# Designing an antibody Fv against a Brumimicrobium salinarum protein

The target is the secretion system C-terminal sorting domain-containing protein from Brumimicrobium salinarum.

Target sequence: MYPNPTNGNVAVNISLNEEVNGQLYITDMNGRVLKTAFDNQILRAGDSRHQLATESLSKGIYLVHLIVGGERHVKRLVKQ

Starting Fv, with each chain numbered sequentially: VH: QVQLQQSGPELVRPGASVKMSCKASGYTFTSYLMHWVKQRPGQALEWIGMIIPDDVEATLNQKFRGKATLNVDKSSNTAYMQLSSLTSEDSAVYYCARESYGLDYWGQGTTLTVSS VL: DIQMTQSPASLSASVGETVTITCRASENILKLLTWYQQKQGKSPQLLVYNANKLREGVPSRFSGSGSGTQFSLKINSLQPEDFGGYFCQHSRRLPFTFGGGTKLEVK

This is the structural model for those sequences.
Amino acid sequence: MYPNPTNGNVAVNISLNEEVNGQLYITDMNGRVLKTAFDNQILRAGDSRHQLATESLSKGIYLVHLIVGGERHVKRLVKQ
Amino acid sequence: QVQLQQSGPELVRPGASVKMSCKASGYTFTSYLMHWVKQRPGQALEWIGMIIPDDVEATLNQKFRGKATLNVDKSSNTAYMQLSSLTSEDSAVYYCARESYGLDYWGQGTTLTVSS
Amino acid sequence: DIQMTQSPASLSASVGETVTITCRASENILKLLTWYQQKQGKSPQLLVYNANKLREGVPSRFSGSGSGTQFSLKINSLQPEDFGGYFCQHSRRLPFTFGGGTKLEVK
């Protein structure tokens, strides 16, 4: 996930061995969903890059949630 | 091989604070989310929150904001939860649990009794 | 918050019977639902994840189904070790709430 910290768009790179359903979204530290990149999208096997627009987010700390095939990955995102 | 070993039972007075621990072994601690769950007898389980061990960033169920504080010590592969301003409603068994594709490994639980 | 309504709250059955436990979500949770077993005095054990995927080592007499708002756990040909508590949990969005549980007792 880059850039982090960010002033704008953030790229999330996803590498998959098989096709799965996926979700990608940003929450605040309280878990409120602020942006959704995709909600129930079929992600193909191989490498893909997905953009998250963060320009509308105020300065602060956020959580990026990626769920692929039911497996959750969460990372801290710093917006400057 | 994956194990989550929780700290022992606690008996405390109302108004006090308690800190309980969850020591992880058998896997890479910083690669998985750690969750905390409350269970009172005869009640549904309640999700307290989760922590990202690598970032040391936690998020809580709104119900537990101001009550619970989550932390980790990466050097000892240990997650911690502190509960403050204890009341009888806080008497429960508390679990830590690792997430990958659900909460796949659970600690044995820590029993907290708050009595006057 | 997404509420999980689990039914029945208790169930009596005999060894060899087939039982079904259900969870209903107040909102669409896709397939982001997990089933746990908890025997008295023990911690929960994961049975099924992503609605219908069986954890390695869980007997094939267990099966999960459903998507959206309606989910079921089916136990074929009950064994003595299957009696105990069962819970669902969603992981759609925070907070990750649990169903009220089902106590499966021997008749």

All structures and outcomes here are computed, and none has been checked by experiment.

## The heavy-chain loops and their light-chain neighbours

What happens with leucine in place of heavy Ile52, aspartate in place of heavy Ala58 and serine in place of light Arg92?

Prediction: The variant is far inferior by the score, so the starting design remains the incumbent. Originally, Ile52 in CDR-H2 rests against target Val74 and Lys75, Ala58 grazes target Met29, and Arg92 in CDR-L3 forms a salt bridge with target Asp39. The variant has no reliable docking, which obscures the cause.

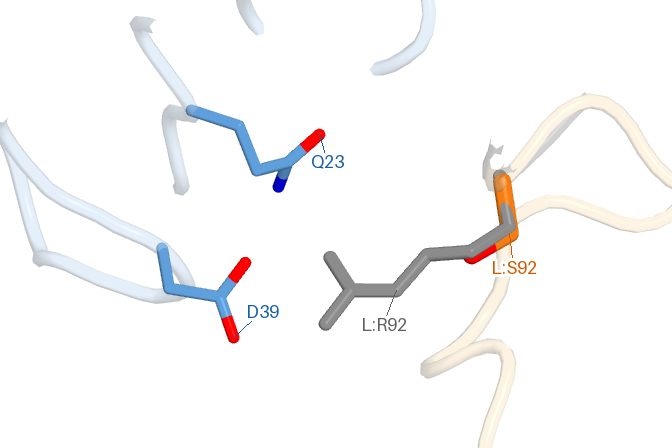
Serine in place of light Arg92, overlaid on the earlier pose near target Gln23 and Asp39, with the old side chain gray, the new orange and target residues blue. Each close-up shows one of several predicted models, with close polar atoms joined by dashes; the description keeps to bonds found in a majority of the models.

How about phenylalanine in place of Ile52, leucine in place of Asp55 and asparagine in place of Tyr101, all heavy?

Prediction: Binding is expected to be much weaker, and the pose is uncertain. The incumbent's Asp55 hydrogen-bonds with target Arg76, while Tyr101 in CDR-H3 only brushes target Gly70. Leucine has no polar side chain to offer, and phenylalanine may crowd target Val74.

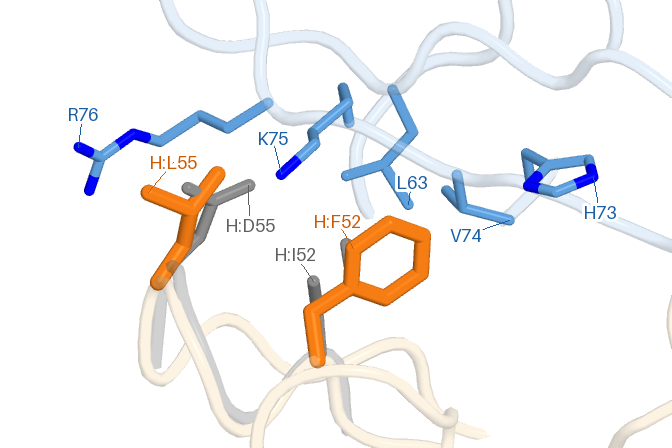
Phenylalanine in place of heavy Ile52 and leucine in place of heavy Asp55, overlaid on the earlier pose near target Val74, Lys75 and Arg76.

What about proline in place of heavy Leu33 and serine in place of heavy Asp54?

Prediction: Predicted affinity decreases sharply, with no dependable pose. Leu33 in CDR-H1 normally lies against target Arg72 and Val74, and Asp54 pairs with target Lys75. Proline may distort the backbone, and serine removes the charge.

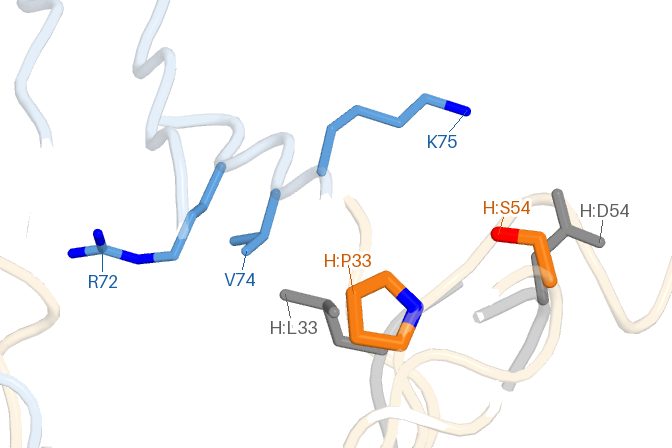
Proline in place of heavy Leu33 and serine in place of heavy Asp54, beside target Arg72, Val74 and Lys75.

Does the Fv benefit from methionine in place of heavy Leu33 and asparagine in place of heavy Tyr101?

Prediction: This variant is far inferior by the score and cannot be placed reliably. Methionine stays hydrophobic but may fit target Arg72 and Val74 less snugly than branched leucine. Losing the Tyr101 ring could also matter.

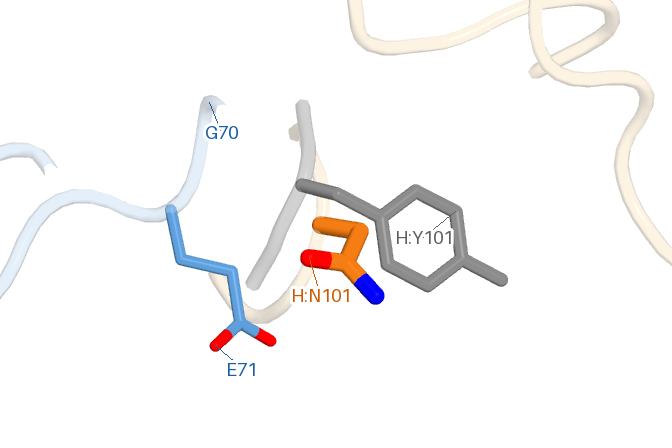
Asparagine in place of heavy Tyr101, near target Gly70 and Glu71.

## CDR-H3, CDR-L3 and the surrounding loops

What follows from arginine in place of heavy Ser100 and histidine in place of light Arg92?

Prediction: Predicted affinity increases, and this variant becomes the incumbent. Ser100 offered a backbone hydrogen bond to target Arg72, whereas Arg100 lies along target Glu71 and forms a salt bridge with it. His92 gives up the bridge to target Asp39 but keeps the backbone hydrogen bond to target Tyr25. The new charge pair plausibly outweighs the old, though neither edit is tested alone.

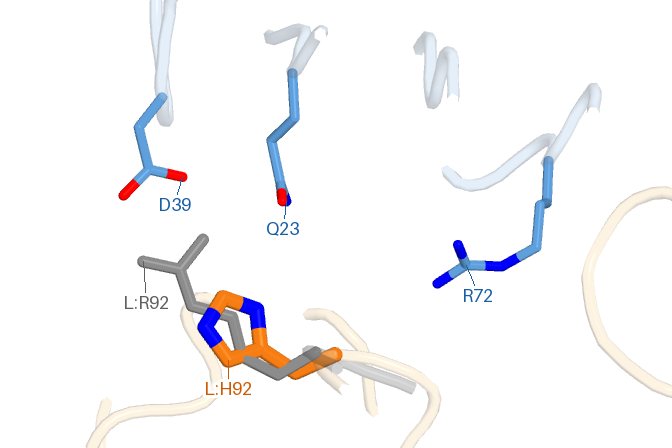
Histidine in place of light Arg92, with target Gln23, Asp39 and Arg72.

How does the design fare with tryptophan in place of heavy Leu33 and arginine in place of light Asn50?

Prediction: It is expected to be a much weaker binder, and its docking is unresolved. Tryptophan may be too bulky for leucine's spot against target Arg72 and Val74. In CDR-L2, Asn50 sits against target Gly70, where a long, charged arginine could also fit poorly.

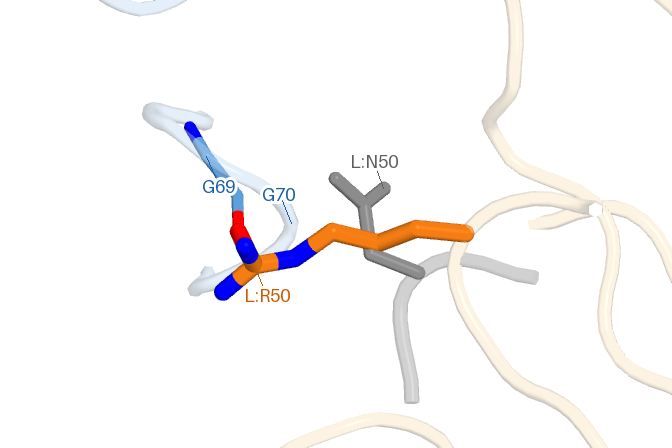
Arginine in place of light Asn50, beside target Gly69 and Gly70.

What is the effect of aspartate in place of heavy Glu99 and tyrosine in place of light Leu32?

Prediction: The pair is predicted to weaken binding. Glu99 forms a salt bridge with target Arg72, which the shorter aspartate scarcely reaches, suggesting that length matters as well as charge. In CDR-L1, Tyr32 meets target Gln23 and Ile67 more fully than leucine did, but light Leu30 shifts from target Gln23 toward Asp39.

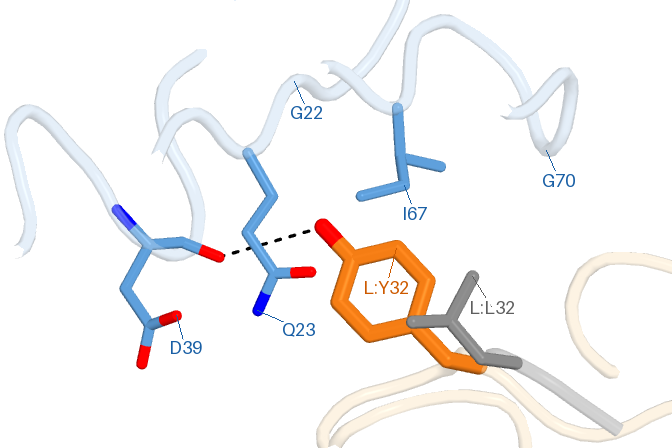
Tyrosine in place of light Leu32, near target Gln23, Asp39 and Ile67.

And glutamine in place of heavy Asp55, isoleucine in place of heavy Glu99 and glycine in place of light Tyr49?

Prediction: The result is far inferior by the score, without a trustworthy pose. The heavy edits remove acids that pair with target Lys75 and Arg72 in the incumbent, a likely cost against this basic strand. Framework Tyr49 only skims target Gly69, though it may support nearby loops.

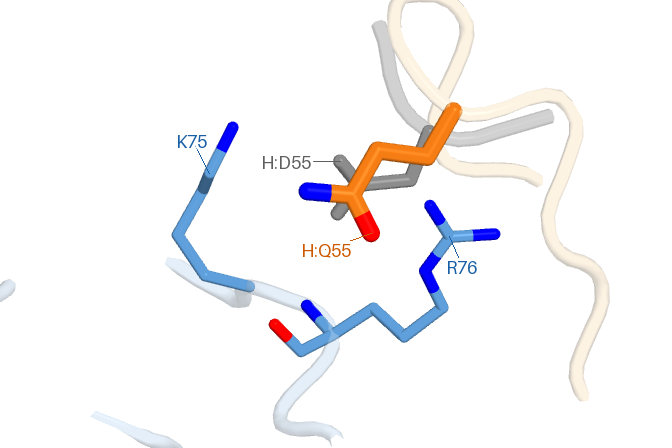
Glutamine in place of heavy Asp55, overlaid on the earlier pose beside target Lys75 and Arg76.

What comes of serine in place of heavy Thr59 and tyrosine in place of light Arg93?

Prediction: This variant is expected to be a much stronger binder and takes over as the incumbent. Ser59 keeps threonine's hydrogen bond to the backbone of target Met29 but loses contact with target Leu63. Tyr93 covers target Tyr25 and Val33, as arginine did, and the light His92 backbone gains a hydrogen bond to target Arg72. An aromatic ring may suit that largely hydrophobic patch better, although the contacts alone hardly explain so large a gain.

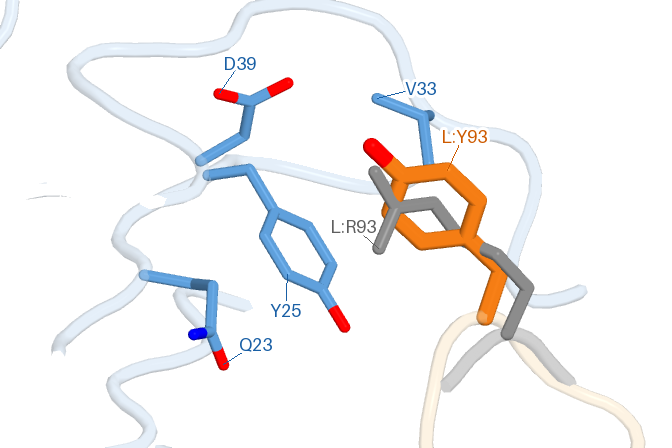
Tyrosine in place of light Arg93, near target Tyr25 and Val33.

## CDR-H1 and CDR-L1

What happens with phenylalanine in place of heavy Leu33 and alanine in place of light Leu30?

Prediction: Predicted affinity decreases steeply, and no convincing pose emerges. A rigid ring may not fit against target Arg72 and Val74, while alanine shortens a side chain that reached target Gln23 and Asn40.

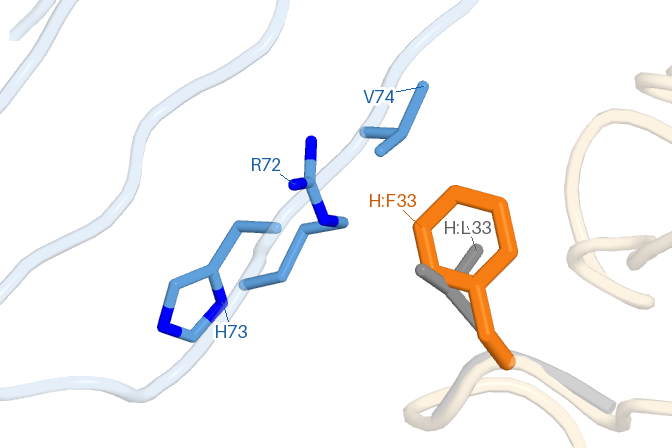
Phenylalanine in place of heavy Leu33, overlaid on the earlier pose near target Arg72 and Val74.

How about proline in place of heavy Tyr32 and arginine in place of heavy Leu33?

Prediction: These edits are predicted to weaken binding greatly, leaving the docking uncertain. Tyr32 has only glancing contact with target Glu71, but proline could reshape the loop. Arg33 would put a positive charge beside target Arg72.

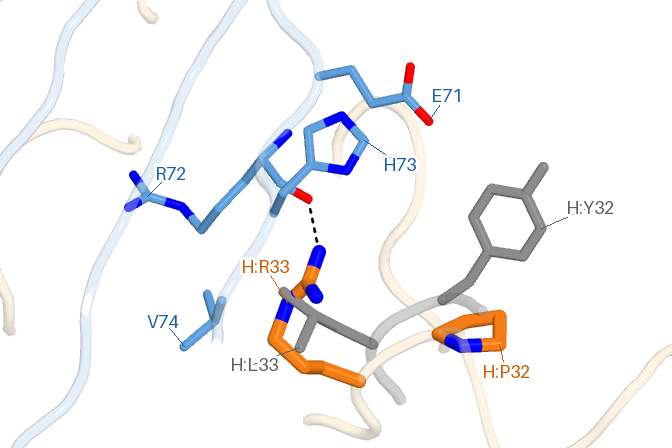
Proline in place of heavy Tyr32 and arginine in place of heavy Leu33, near target Glu71, Arg72 and Val74.

## The light-chain loops and CDR-H2

What do tyrosine in place of light Leu32 and methionine in place of light Tyr93 do?

Prediction: The variant is far inferior by the score. Tyr32 improves on leucine's faint contact with target Gln23 and hydrogen-bonds to the backbone of target Asp39. However, Met93 holds target Val33 without reaching Tyr25, and light His92 loses its bond to target Arg72. The missing ring at 93 may be responsible, though Tyr32 has now appeared in two inferior variants.

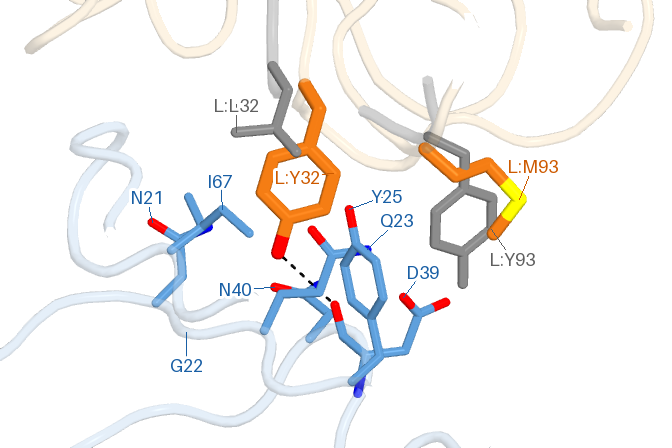
Tyrosine in place of light Leu32 and methionine in place of light Tyr93, near target Gln23, Tyr25 and Asp39.

What about serine in place of heavy Asp55, valine in place of light Leu30 and leucine in place of light Asn50?

Prediction: A weaker binder is expected. Ser55 still touches target Arg76 but loses the hydrogen bonds to it and the salt bridge to target Lys75, which heavy Ile52 and Asp54 also release. Val30 keeps target Asn40 but not Gln23, and Leu50 spreads from target Gly70 to Gly69. The loosened CDR-H2 grip seems the likeliest cost.

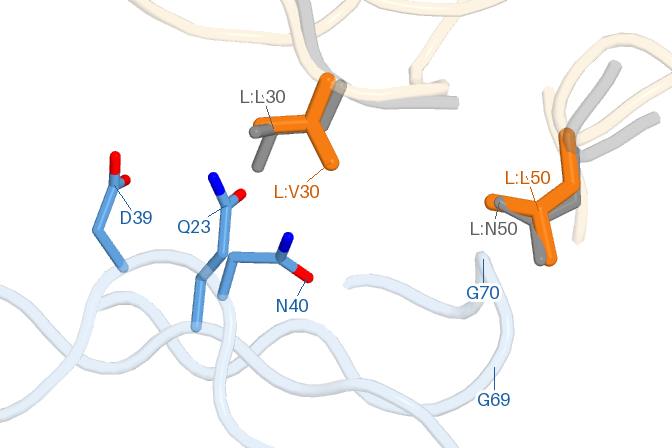
Valine in place of light Leu30 and leucine in place of light Asn50, near target Gln23, Asn40, Gly69 and Gly70.

How does the Fv respond to glycine in place of heavy Ser59, leucine in place of light Tyr93 and histidine in place of light Phe96?

Prediction: Predicted affinity decreases substantially. Gly59 has no hydroxyl to bond with the backbone of target Met29. Leu93, like methionine, keeps target Val33 but loses Tyr25. His96 still lies against target Arg72, though it is more polar than phenylalanine. Any of these could contribute.

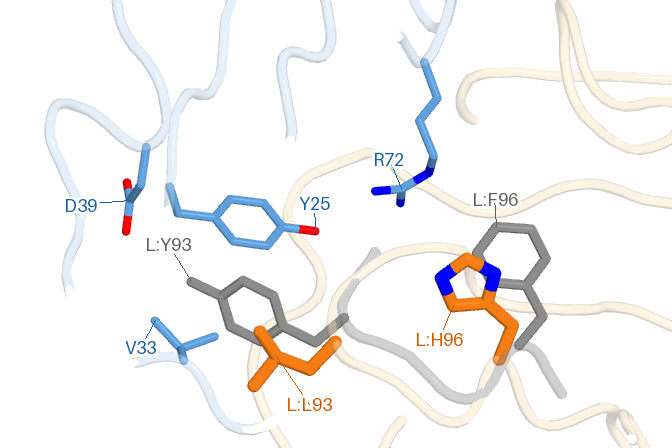
Leucine in place of light Tyr93 and histidine in place of light Phe96, with target Tyr25, Val33 and Arg72.

What results from alanine in place of Leu30, proline in place of Lys31 and phenylalanine in place of Leu94, all light?

Prediction: The variant is superior by the score and becomes the incumbent. Ala30 largely withdraws from target Gln23 and Asn40, but Pro31 settles against target Asn40, where lysine had no steady contact. Phe94 trades leucine's contact with target Gly31 for target His65, a plausible partner for its ring. Heavy Tyr101 gains contact with target Gly70, while light His92 loses its bond to target Arg72. Ala30's presence here suggests that heavy Phe33 was the greater problem in their earlier pairing.

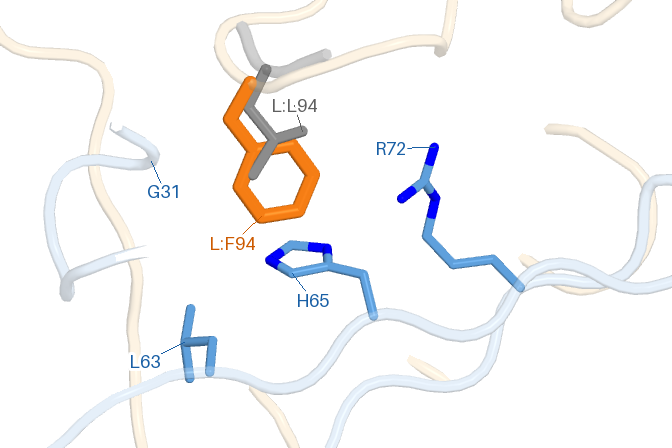
Phenylalanine in place of light Leu94, near target Gly31 and His65.

## The whole interface

This last incumbent is the best design overall, far superior to the start by the score and with a confidently modelled interface. It carries heavy Ser59 and Arg100, and light Ala30, Pro31, His92, Tyr93 and Phe94.

Final sequence: VH: QVQLQQSGPELVRPGASVKMSCKASGYTFTSYLMHWVKQRPGQALEWIGMIIPDDVEASLNQKFRGKATLNVDKSSNTAYMQLSSLTSEDSAVYYCARERYGLDYWGQGTTLTVSS VL: DIQMTQSPASLSASVGETVTITCRASENIAPLLTWYQQKQGKSPQLLVYNANKLREGVPSRFSGSGSGTQFSLKINSLQPEDFGGYFCQHSHYFPFTFGGGTKLEVK

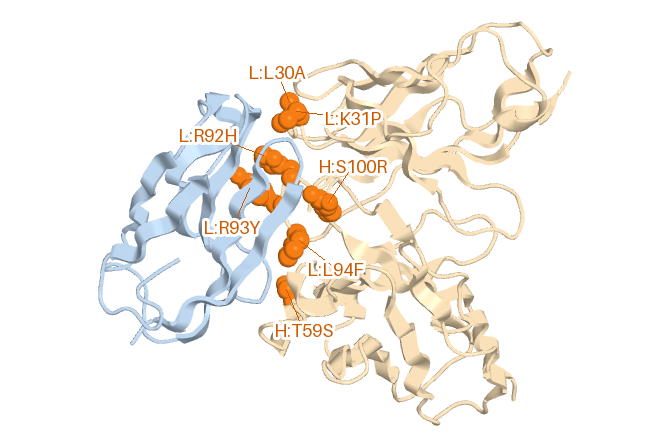
The final complex, with the target pale blue, the binder pale orange and side chains that differ from the start as orange spheres.

Because the edits came in groups, preferences at single positions are inferences. The predictions favor acids facing the target's basic strand: heavy Asp54 and Asp55 at Lys75, heavy Glu57 at Arg76, and a full-length heavy Glu99 at Arg72. They also favor a positive heavy Arg100 opposite target Glu71, and a small hydroxyl side chain at heavy 59 for the backbone of target Met29.

Hydrophobic support comes from heavy Leu33 and Ile52 around target Val74. Aromatic rings are favored at light 93 over target Tyr25 and Val33, at light 94 against target His65, and at light 96 beside target Arg72.

The predictions argue against replacing heavy Leu33, since every variant that does so loses its reliable pose. They also discourage neutralizing heavy Asp55, shortening or neutralizing heavy Glu99, and trading light Tyr93 for a side chain without a ring.